The binder covered a largely helical surface of a SigE family RNA polymerase sigma factor from Propionibacteriaceae. One part of this surface lay near the target's N terminus and the other toward its C terminus, and both mixed hydrophobic side chains with charged ones.

Target sequence, possibly a single domain of the protein: MPTNVELQESFKDFVSANLPHLVKVARSLTGNVDAADELVQTAMEKACRAWPKVIQAADPLSYVRRILVNSAYDSWRRKRRLQQIFKPAEEDSDPPAAHPWGDPQRSLDRSSTIEELFRPLSPRERAVITLRFLADLTEAATAYELGIAVGTVKSTTARALRKMRVVDVETIGV

Starting design, a 75-residue minibinder with four helices: MSLESFREYTETDGPYRAALYFSPADVRLARAAVGLFRELEERYREAGRDDLTEAELDSEILAEVDEALAELRRQ

Predicted structure:
């Protein structure tokens, strides 16, 4: 049985190896930087608490990615409940973090283009597109991680791609 | 690594937040998937493929998109 020191070292090694990928998945799922940060914090807290179980899994990255996706669903469900009680724009407005180099130093057109593609998508559609194309999972692996049927992955993918239509290719190319 | 160490690691100023942006390859793949799906959908419509259900059409188009993306990833 691994010691507490060994568990903490393996968690550190996992974070070092996989955090950039998990951050990208979180960014895709949430559509904004602050929500992605919150999602990563929540998911990694859960992964850390379950870490003895996670390291025994056949694919620890897949396990943690499922935690990330499930945490995103929980957040969307909670936000939907609050929206029924409170105006979301007043409560859930996402004022951008005022980082001097983060958003303005990155290509706004490139980031804006991906966000525009994902904007019309439902939470399930975002999850399917993210896992299928940005994480390069098969339809079967995607179905497994989301806990849905493969046929649902297919229909959701098609519906999402129809919604993600970009009307101006030259805008993306800039 | 402890939870507190992880929180501090991710609260460092700009480097963590800068990692939240998509790579050019991610953008290229997303655009390719959308463009291919739309183009193939149009081709099937122009060909008069009324013999296919929507599910069959989607499945055929997605298989072609997957094939094309696999080739793109190999480059």
């Amino acid at each position: 049985m691994p010691t507490n020191v060994e568990l903490q070292e393996s968690f550190k090694d996992f974070v070092s190896a996989n955090l950039p990928h998990l951050v990208k998945v979180a960014r895709s799922l949430t559509g904004n930087v602050d929500a992605a940060d919150e999602l990563v914090q929540t998911a990694m807290e859960k992964a850390c608490r379950a870490w003895p179980k996670v390291i025994q899994a056949a694919d620890p990255l897949s396990y943690v990615r499922r935690i990330l996706v499930n945490s995103a669903y929980d957040s969307w469900r909670r936000k939907r409940r609050l929206q029924q009680i409170f105006k979301p724009a007043e409560e859930d407005s996402d004022p951008p973090a005022a980082h001097p180099w983060g958003d303005p130093q990155r290509s706004l057109d490139r980031s804006s283009t991906i966000e525009e593609l994902f904007r019309p998508l439902s939470p399930r559609e975002r999850a399917v597109i993210t896992l299928r194309f940005l994480a390069d999972l098969t339809e079967a692996a995607t179905a497994y991680e989301l806990g849905i049927a493969v046929g649902t992955v297919k229909s959701t993918t098609a519906r999402a791609l129809r919604k993600m239509r970009v009307v101006d290719v030259e805008t993306i190319g800039v | 690594m402890s939870l507190e160490s992880f929180r501090e690691y991710t609260e460092t100023d700009g480097p963590y937040r800068a990692a939240l942006y998509f790579s050019p390859a991610d953008v290229r793949l997303a655009r390719a998937a959308v463009g291919l799906f739309r183009e193939l959908e149009e081709r099937y419509r122009e060909a008069g493929r009324d013999d296919l259900t929507e599910a069959e059409l989607d499945s055929e188009i997605l298989a072609e998109v997957d094939e094309a993306l696999a080739e793109l990833r190999r480059q």

All structures and binding outcomes here were predicted from models, and none was measured. In each round, a script made swaps in the current lead, the best binder up to that point.

## Round 1: Positions 31 and 34

Arg31 to Val and Val34 to Ile, both in binder helix 3, left predicted affinity about the same. The arginine had only grazed the target, as did its replacement. The longer Ile34 kept the contact with target Met164 and also reached Leu117 and Val166, but the added packing brought no evident benefit. Neither swap was kept.

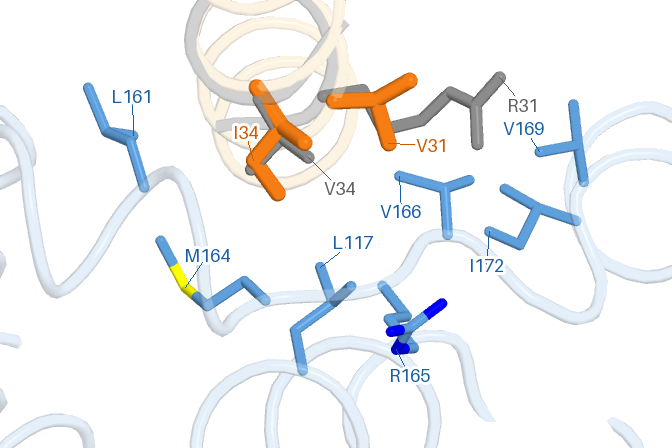
Val34 to Ile and Arg31 to Val near target Leu117, Met164, Val166 and Ile172, with old side chains in gray, new ones in orange and target residues in blue. Dashes in these pictures mark polar contacts in a single prediction; the text counts only contacts that most of the models share.

## Round 2: Positions 20 and 38

Leu20 to Glu in helix 2, together with Arg38 to Phe in helix 3, was predicted to weaken binding. Leu20 had rested on target Val23 and Val33, whereas glutamate made no lasting contact. Phe38 lay against target Arg162 and Arg165, improving on the arginine's slight touch. Placing a charge at a hydrophobic patch was the likelier cost, although the binder's N terminus also lost contacts. The pair was dropped.

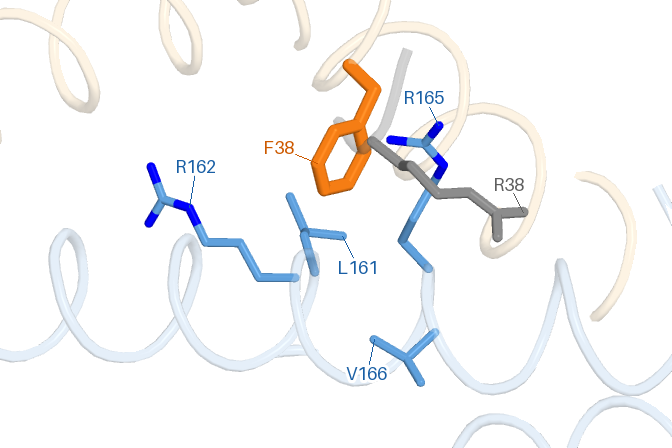
Arg38 to Phe, with target Leu161, Arg162, Arg165 and Val166.

## Round 3: Positions 16 and 17

With Tyr16 to His and Arg17 to Asn in helix 2, the binder was less likely to bind, by the model. Tyr16 had packed its ring against target Leu19 and Val23 while hydrogen bonding to Asp37. The shorter histidine only brushed that aspartate. Neither residue at binder position 17 held a steady contact, so losing the tyrosine probably mattered more. The current lead stood.

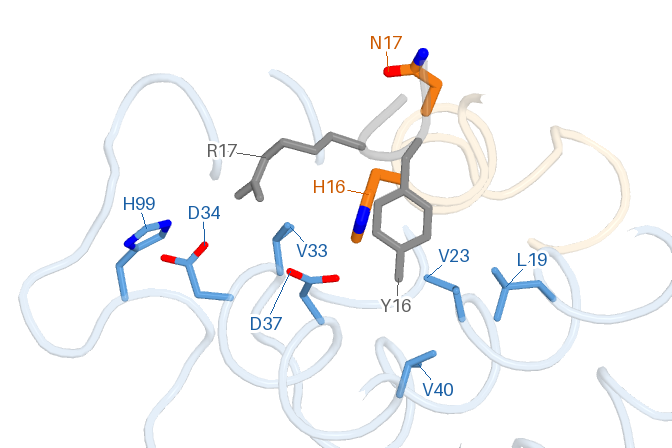
Tyr16 to His and Arg17 to Asn, near target Leu19, Val23 and Asp37.

## Round 4: Positions 3 and 20

Leu3 to Phe in helix 1 and Leu20 to Phe in helix 2 produced a predicted gain. Phe3 retained the leucine's contacts with target Glu45 and Cys48 and added Gln41 and Met44. Phe20 spread beyond target Val23 and Val33 to Arg27, Ala36 and Asp37, and formed a backbone hydrogen bond with Arg27. Nearby, binder Tyr16 gained a hydrogen bond to target Gln41, and binder Arg17 a salt bridge to target Asp37.

The broad rings plausibly covered more surface, including the nonpolar stems of polar side chains, though neither could be credited alone. This design became the current lead.

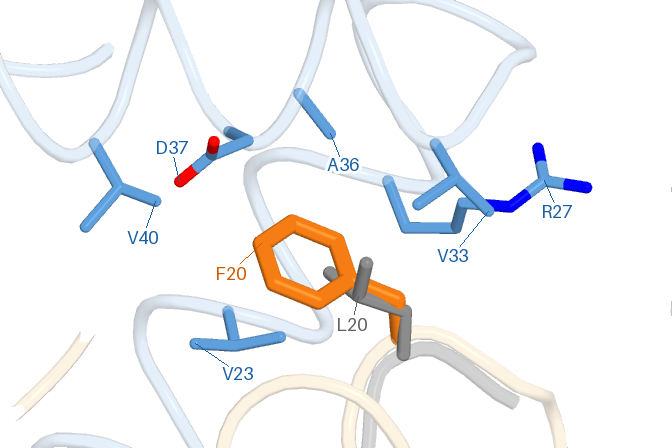
Leu20 to Phe, with target Val23, Arg27, Val33, Ala36 and Asp37.

## Round 5: Positions 31 and 62

Predicted affinity fell with Arg31 to Gln in helix 3 and Leu62 to Met in helix 4. Gln31 settled against target Val166, which arginine had scarcely reached. Met62 kept the leucine's contact with target Thr157 but exchanged Lys154 for Leu161. A flexible methionine may have fitted less snugly than branched leucine, but the contacts offered no clear explanation. Both swaps were discarded.

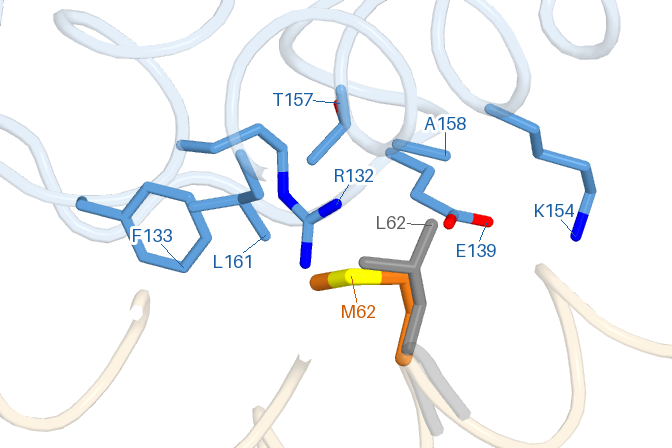
Leu62 to Met, among target Lys154, Thr157 and Leu161.

## Round 6: Positions 22 and 26

Phe22 to Met, in the loop after helix 2, and Asp26 to Ala, in helix 3, gave a large predicted loss. Phe22 had contacted target Lys24, Arg27, Ser28, Ser111 and Ile114, spanning both parts of the surface, while Asp26 had formed a salt bridge with target Lys24. Removing the ring and the charge together may have loosened a central anchor. The variant could not be placed reliably on the target, however, so its contacts remained unknown. It was not carried forward.

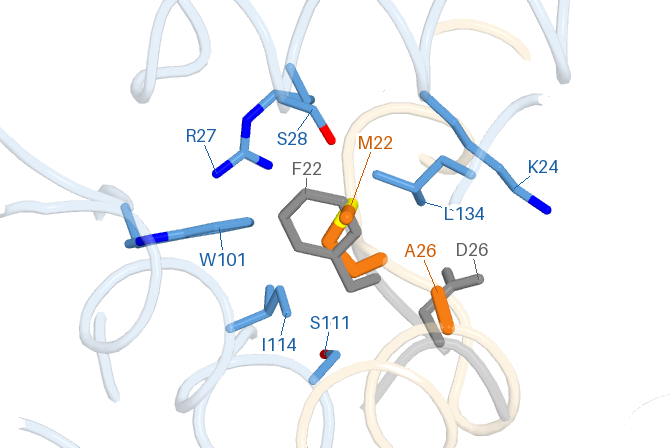
Phe22 to Met and Asp26 to Ala, with target Lys24, Arg27, Ser28, Ser111 and Ile114.

## Round 7: Positions 1 and 16

Met1 to Trp at the N terminus, paired with Tyr16 to Trp, was expected to hurt. Met1 had lain against target Phe11, Lys12 and Val15, with a backbone hydrogen bond to Gln8. Trp1 lost that bond and shifted toward target Leu7, Cys48, Trp51 and Pro52. Trp16 retained only target Leu19, giving up the tyrosine's hydrogen bonds to Asp37 and Gln41. Binder Thr10 also lost its bond to target Gln41. Extra aromatic bulk apparently could not replace these polar interactions, and the current lead was retained.

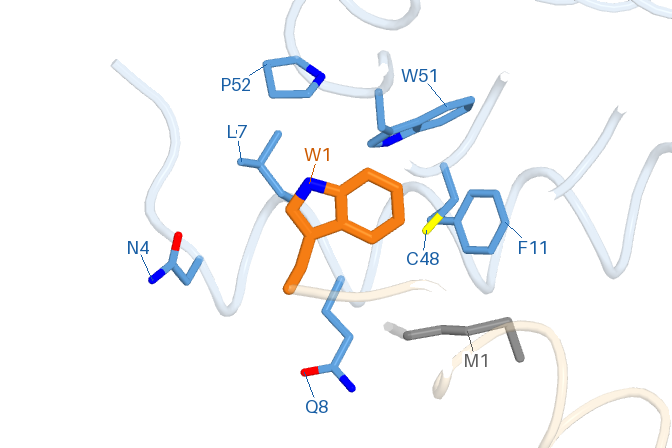
Met1 to Trp near target Gln8, Phe11, Cys48 and Trp51, with the old binder laid onto the new pose.

## Round 8: Positions 6 and 11

Phe6 to Leu and Glu11 to Asp, both in helix 1, made little difference to predicted binding. Leu6 still packed against target Leu19 and Met44, losing Val15 but gaining Val40 and Gln41, the last with a backbone hydrogen bond. Neither acid at binder position 11 engaged the target steadily. A smaller hydrophobic residue thus seemed adequate at position 6, but the swaps were not adopted.

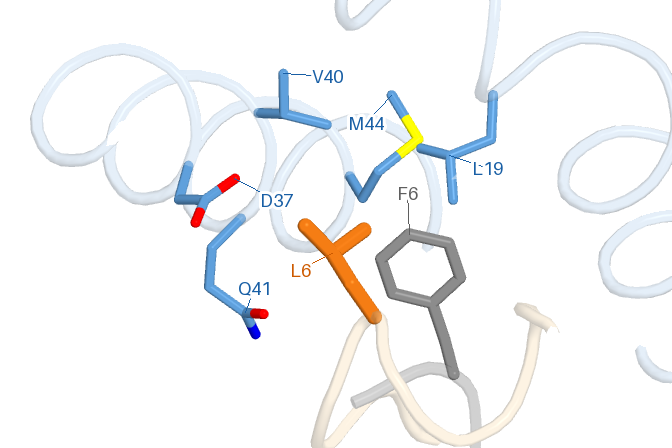
Phe6 to Leu beside target Leu19, Val40, Gln41 and Met44, with the old binder superimposed on the new pose.

## Round 9: Positions 3 and 9

Predicted affinity held roughly level after Phe3 to Met and Tyr9 to Ile in helix 1. Met3 preserved packing on target Met44, Glu45 and Cys48, trading Gln41 for Phe11. Ile9 met target Val15 and Ser16, whereas the tyrosine had just skimmed Leu19. Position 3 appeared to accept a nonpolar chain in place of a ring. The current lead did not change.

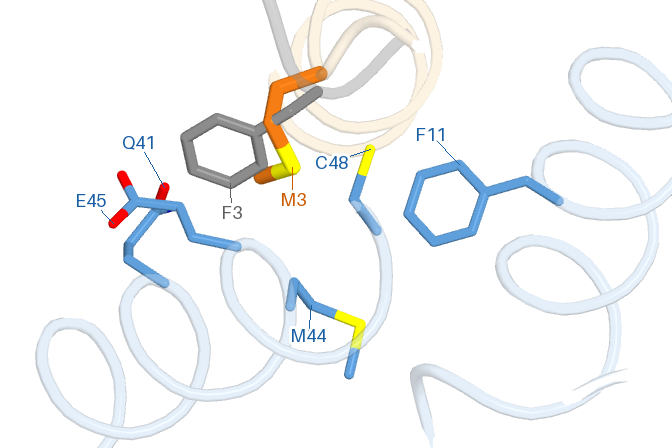
Phe3 to Met, with target Phe11, Gln41, Met44, Glu45 and Cys48.

## Round 10: Positions 20 and 30

Phe20 to Leu, combined with Ala30 to Ile in helix 3, was expected neither to help nor to hurt. The restored leucine kept target Val23, Val33 and Ala36 and the backbone bond to Arg27, but covered less than the ring had. Binder Tyr16 lost its bond to target Gln41. Ile30 packed on target Leu134, whereas alanine had been only marginally in reach of Ile114 and Leu117. A loss at one site may have offset a gain at the other. The pair was set aside.

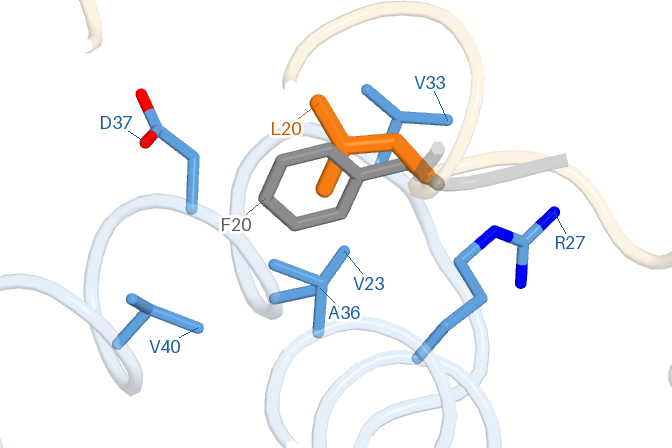
Phe20 to Leu, next to target Val23, Arg27, Val33 and Ala36.

## Round 11: Positions 3 and 16

Phe3 to Asn and Tyr16 to Lys lowered predicted affinity. The small, polar Asn3 kept none of the ring's packing around target Met44 and Cys48. Lys16 could in principle have paired with target Asp37, but hardly touched it, and the tyrosine's packing and hydrogen bonds disappeared. Either swap could have caused the decline, and neither was kept.

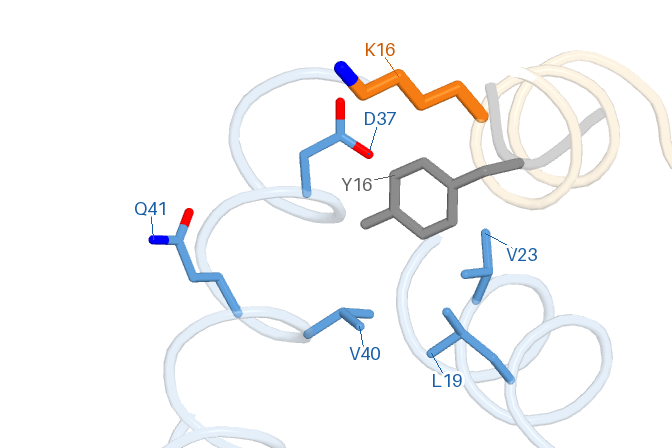
Tyr16 to Lys, with target Leu19, Val23, Asp37 and Gln41.

## Round 12: Positions 3 and 17

Phe3 to Asn, this time with Arg17 to Lys, was predicted to weaken binding. Asn3 made only a glancing contact with target Cys48. Lys17 preserved the positive charge but lost the salt bridge to target Asp37, perhaps for want of arginine's reach. The decline with Tyr16 intact supported a need for hydrophobic character at position 3, without isolating it. The current lead remained in place.

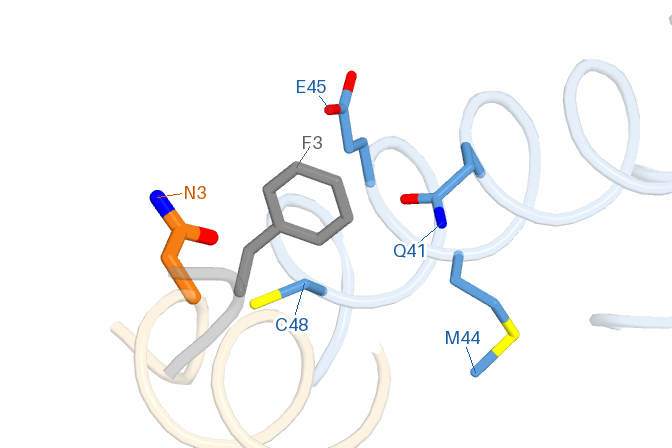
Phe3 to Asn, facing target Gln41, Met44, Glu45 and Cys48.

## Round 13: Positions 30 and 38

Ala30 to Ile and Arg38 to Ala, both in helix 3, were predicted to strengthen binding. Ile30 packed against target Ile114 and Leu134, occupying hydrophobic space that alanine had barely reached. Ala38 gave up the arginine's hydrogen bond to the backbone of target Met164 and sat against Arg165. Binder Arg31 gained a hydrogen bond to the backbone of target Gly173.

Better filling at position 30 would fit the trade-off suggested in round 10, but removing a positive charge near target Arg165 may also have contributed. Both swaps entered the current lead.

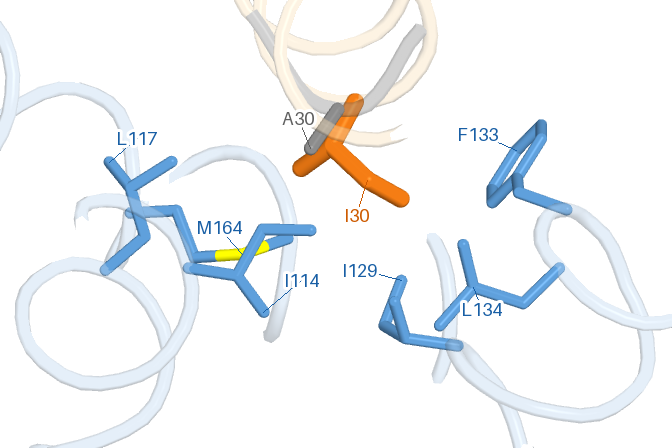
Ala30 to Ile, among target Ile114, Leu117, Phe133 and Leu134.

## Round 14: Positions 2 and 46

The model saw no appreciable change in binding from Ser2 to Thr, in the N-terminal loop, and Glu46 to Arg, in helix 3. Threonine turned a faint contact with target Gln8 into packing. Position 46 stayed clear of the target with either charge, although binder Glu54 lost its salt bridge to target Arg162. These peripheral swaps were not retained.

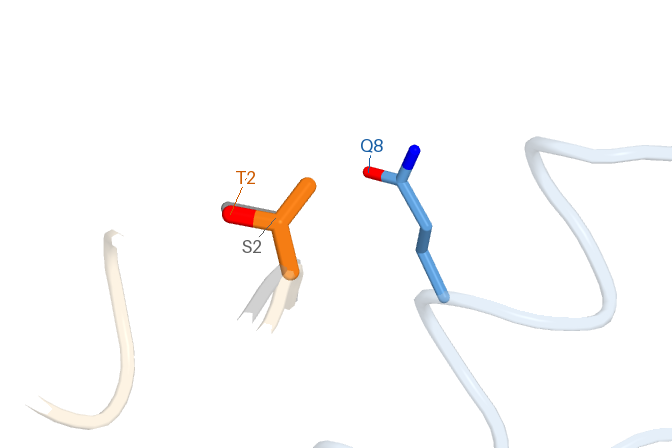
Ser2 to Thr, beside target Gln8.

## Round 15: Positions 3 and 29

Phe3 to Ile and Leu29 to Ile, the latter in helix 3, left the binder about as likely to bind, by the model. Of the ring's partners, Ile3 kept only target Glu45. Ile29 packed on target Phe133, which leucine had merely brushed, and binder Tyr9 settled against target Leu19. These additions may have compensated for the reduced packing. The current lead was unchanged.

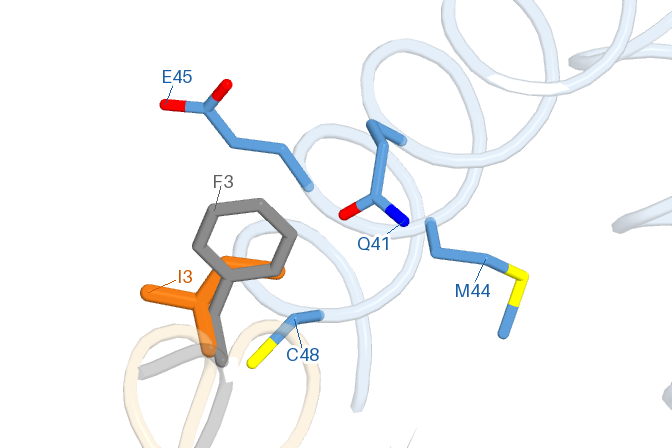
Phe3 to Ile, with target Gln41, Met44, Glu45 and Cys48.

## The resulting design

The best design overall came from round 13 and carried Leu3 to Phe, Leu20 to Phe, Ala30 to Ile and Arg38 to Ala. Its predicted gain over the start was large, and its interface was modelled with confidence.

Final sequence: MSFESFREYTETDGPYRAAFYFSPADVRLIRAAVGLFAELEERYREAGRDDLTEAELDSEILAEVDEALAELRRQ

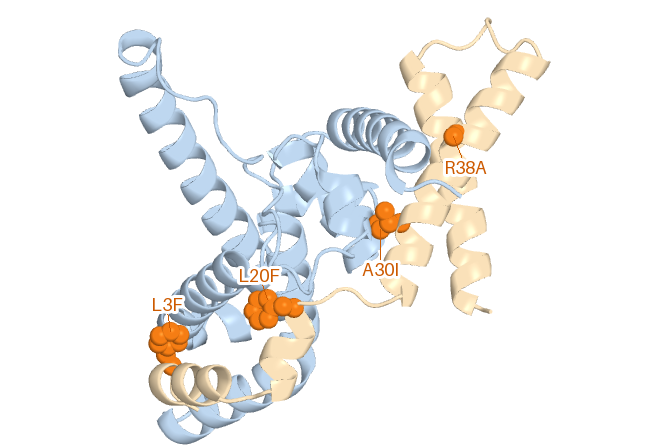
The whole final complex, with the target in pale blue, the binder in pale orange and side chains that differ from the start as orange spheres.

On the target's N-terminal region, the predictions favored hydrophobic side chains at binder positions 3, 6 and 20. Phenylalanine served at all three, with methionine or isoleucine tolerated at 3 and leucine at 6 and 20 alongside other swaps. Tyr16 combined packing with hydrogen bonds to target Asp37 and Gln41, supported by binder Arg17. At the centre, the model favored keeping the Phe22 ring and the Asp26 charge beside target Lys24.

On the C-terminal region, it favored isoleucine at binder position 30, against target Ile114 and Leu134, together with alanine at 38 and with Leu62 retained. Binder Phe37 supplied further packing, while Glu41, Glu54 and Asp58 paired with target Arg162, though these positions were never varied.

Because swaps came in pairs, the cautions remained inferences. The predictions argued against asparagine at binder position 3, glutamate at 20, histidine, tryptophan or lysine at 16, and above all the joint removal of Phe22 and Asp26.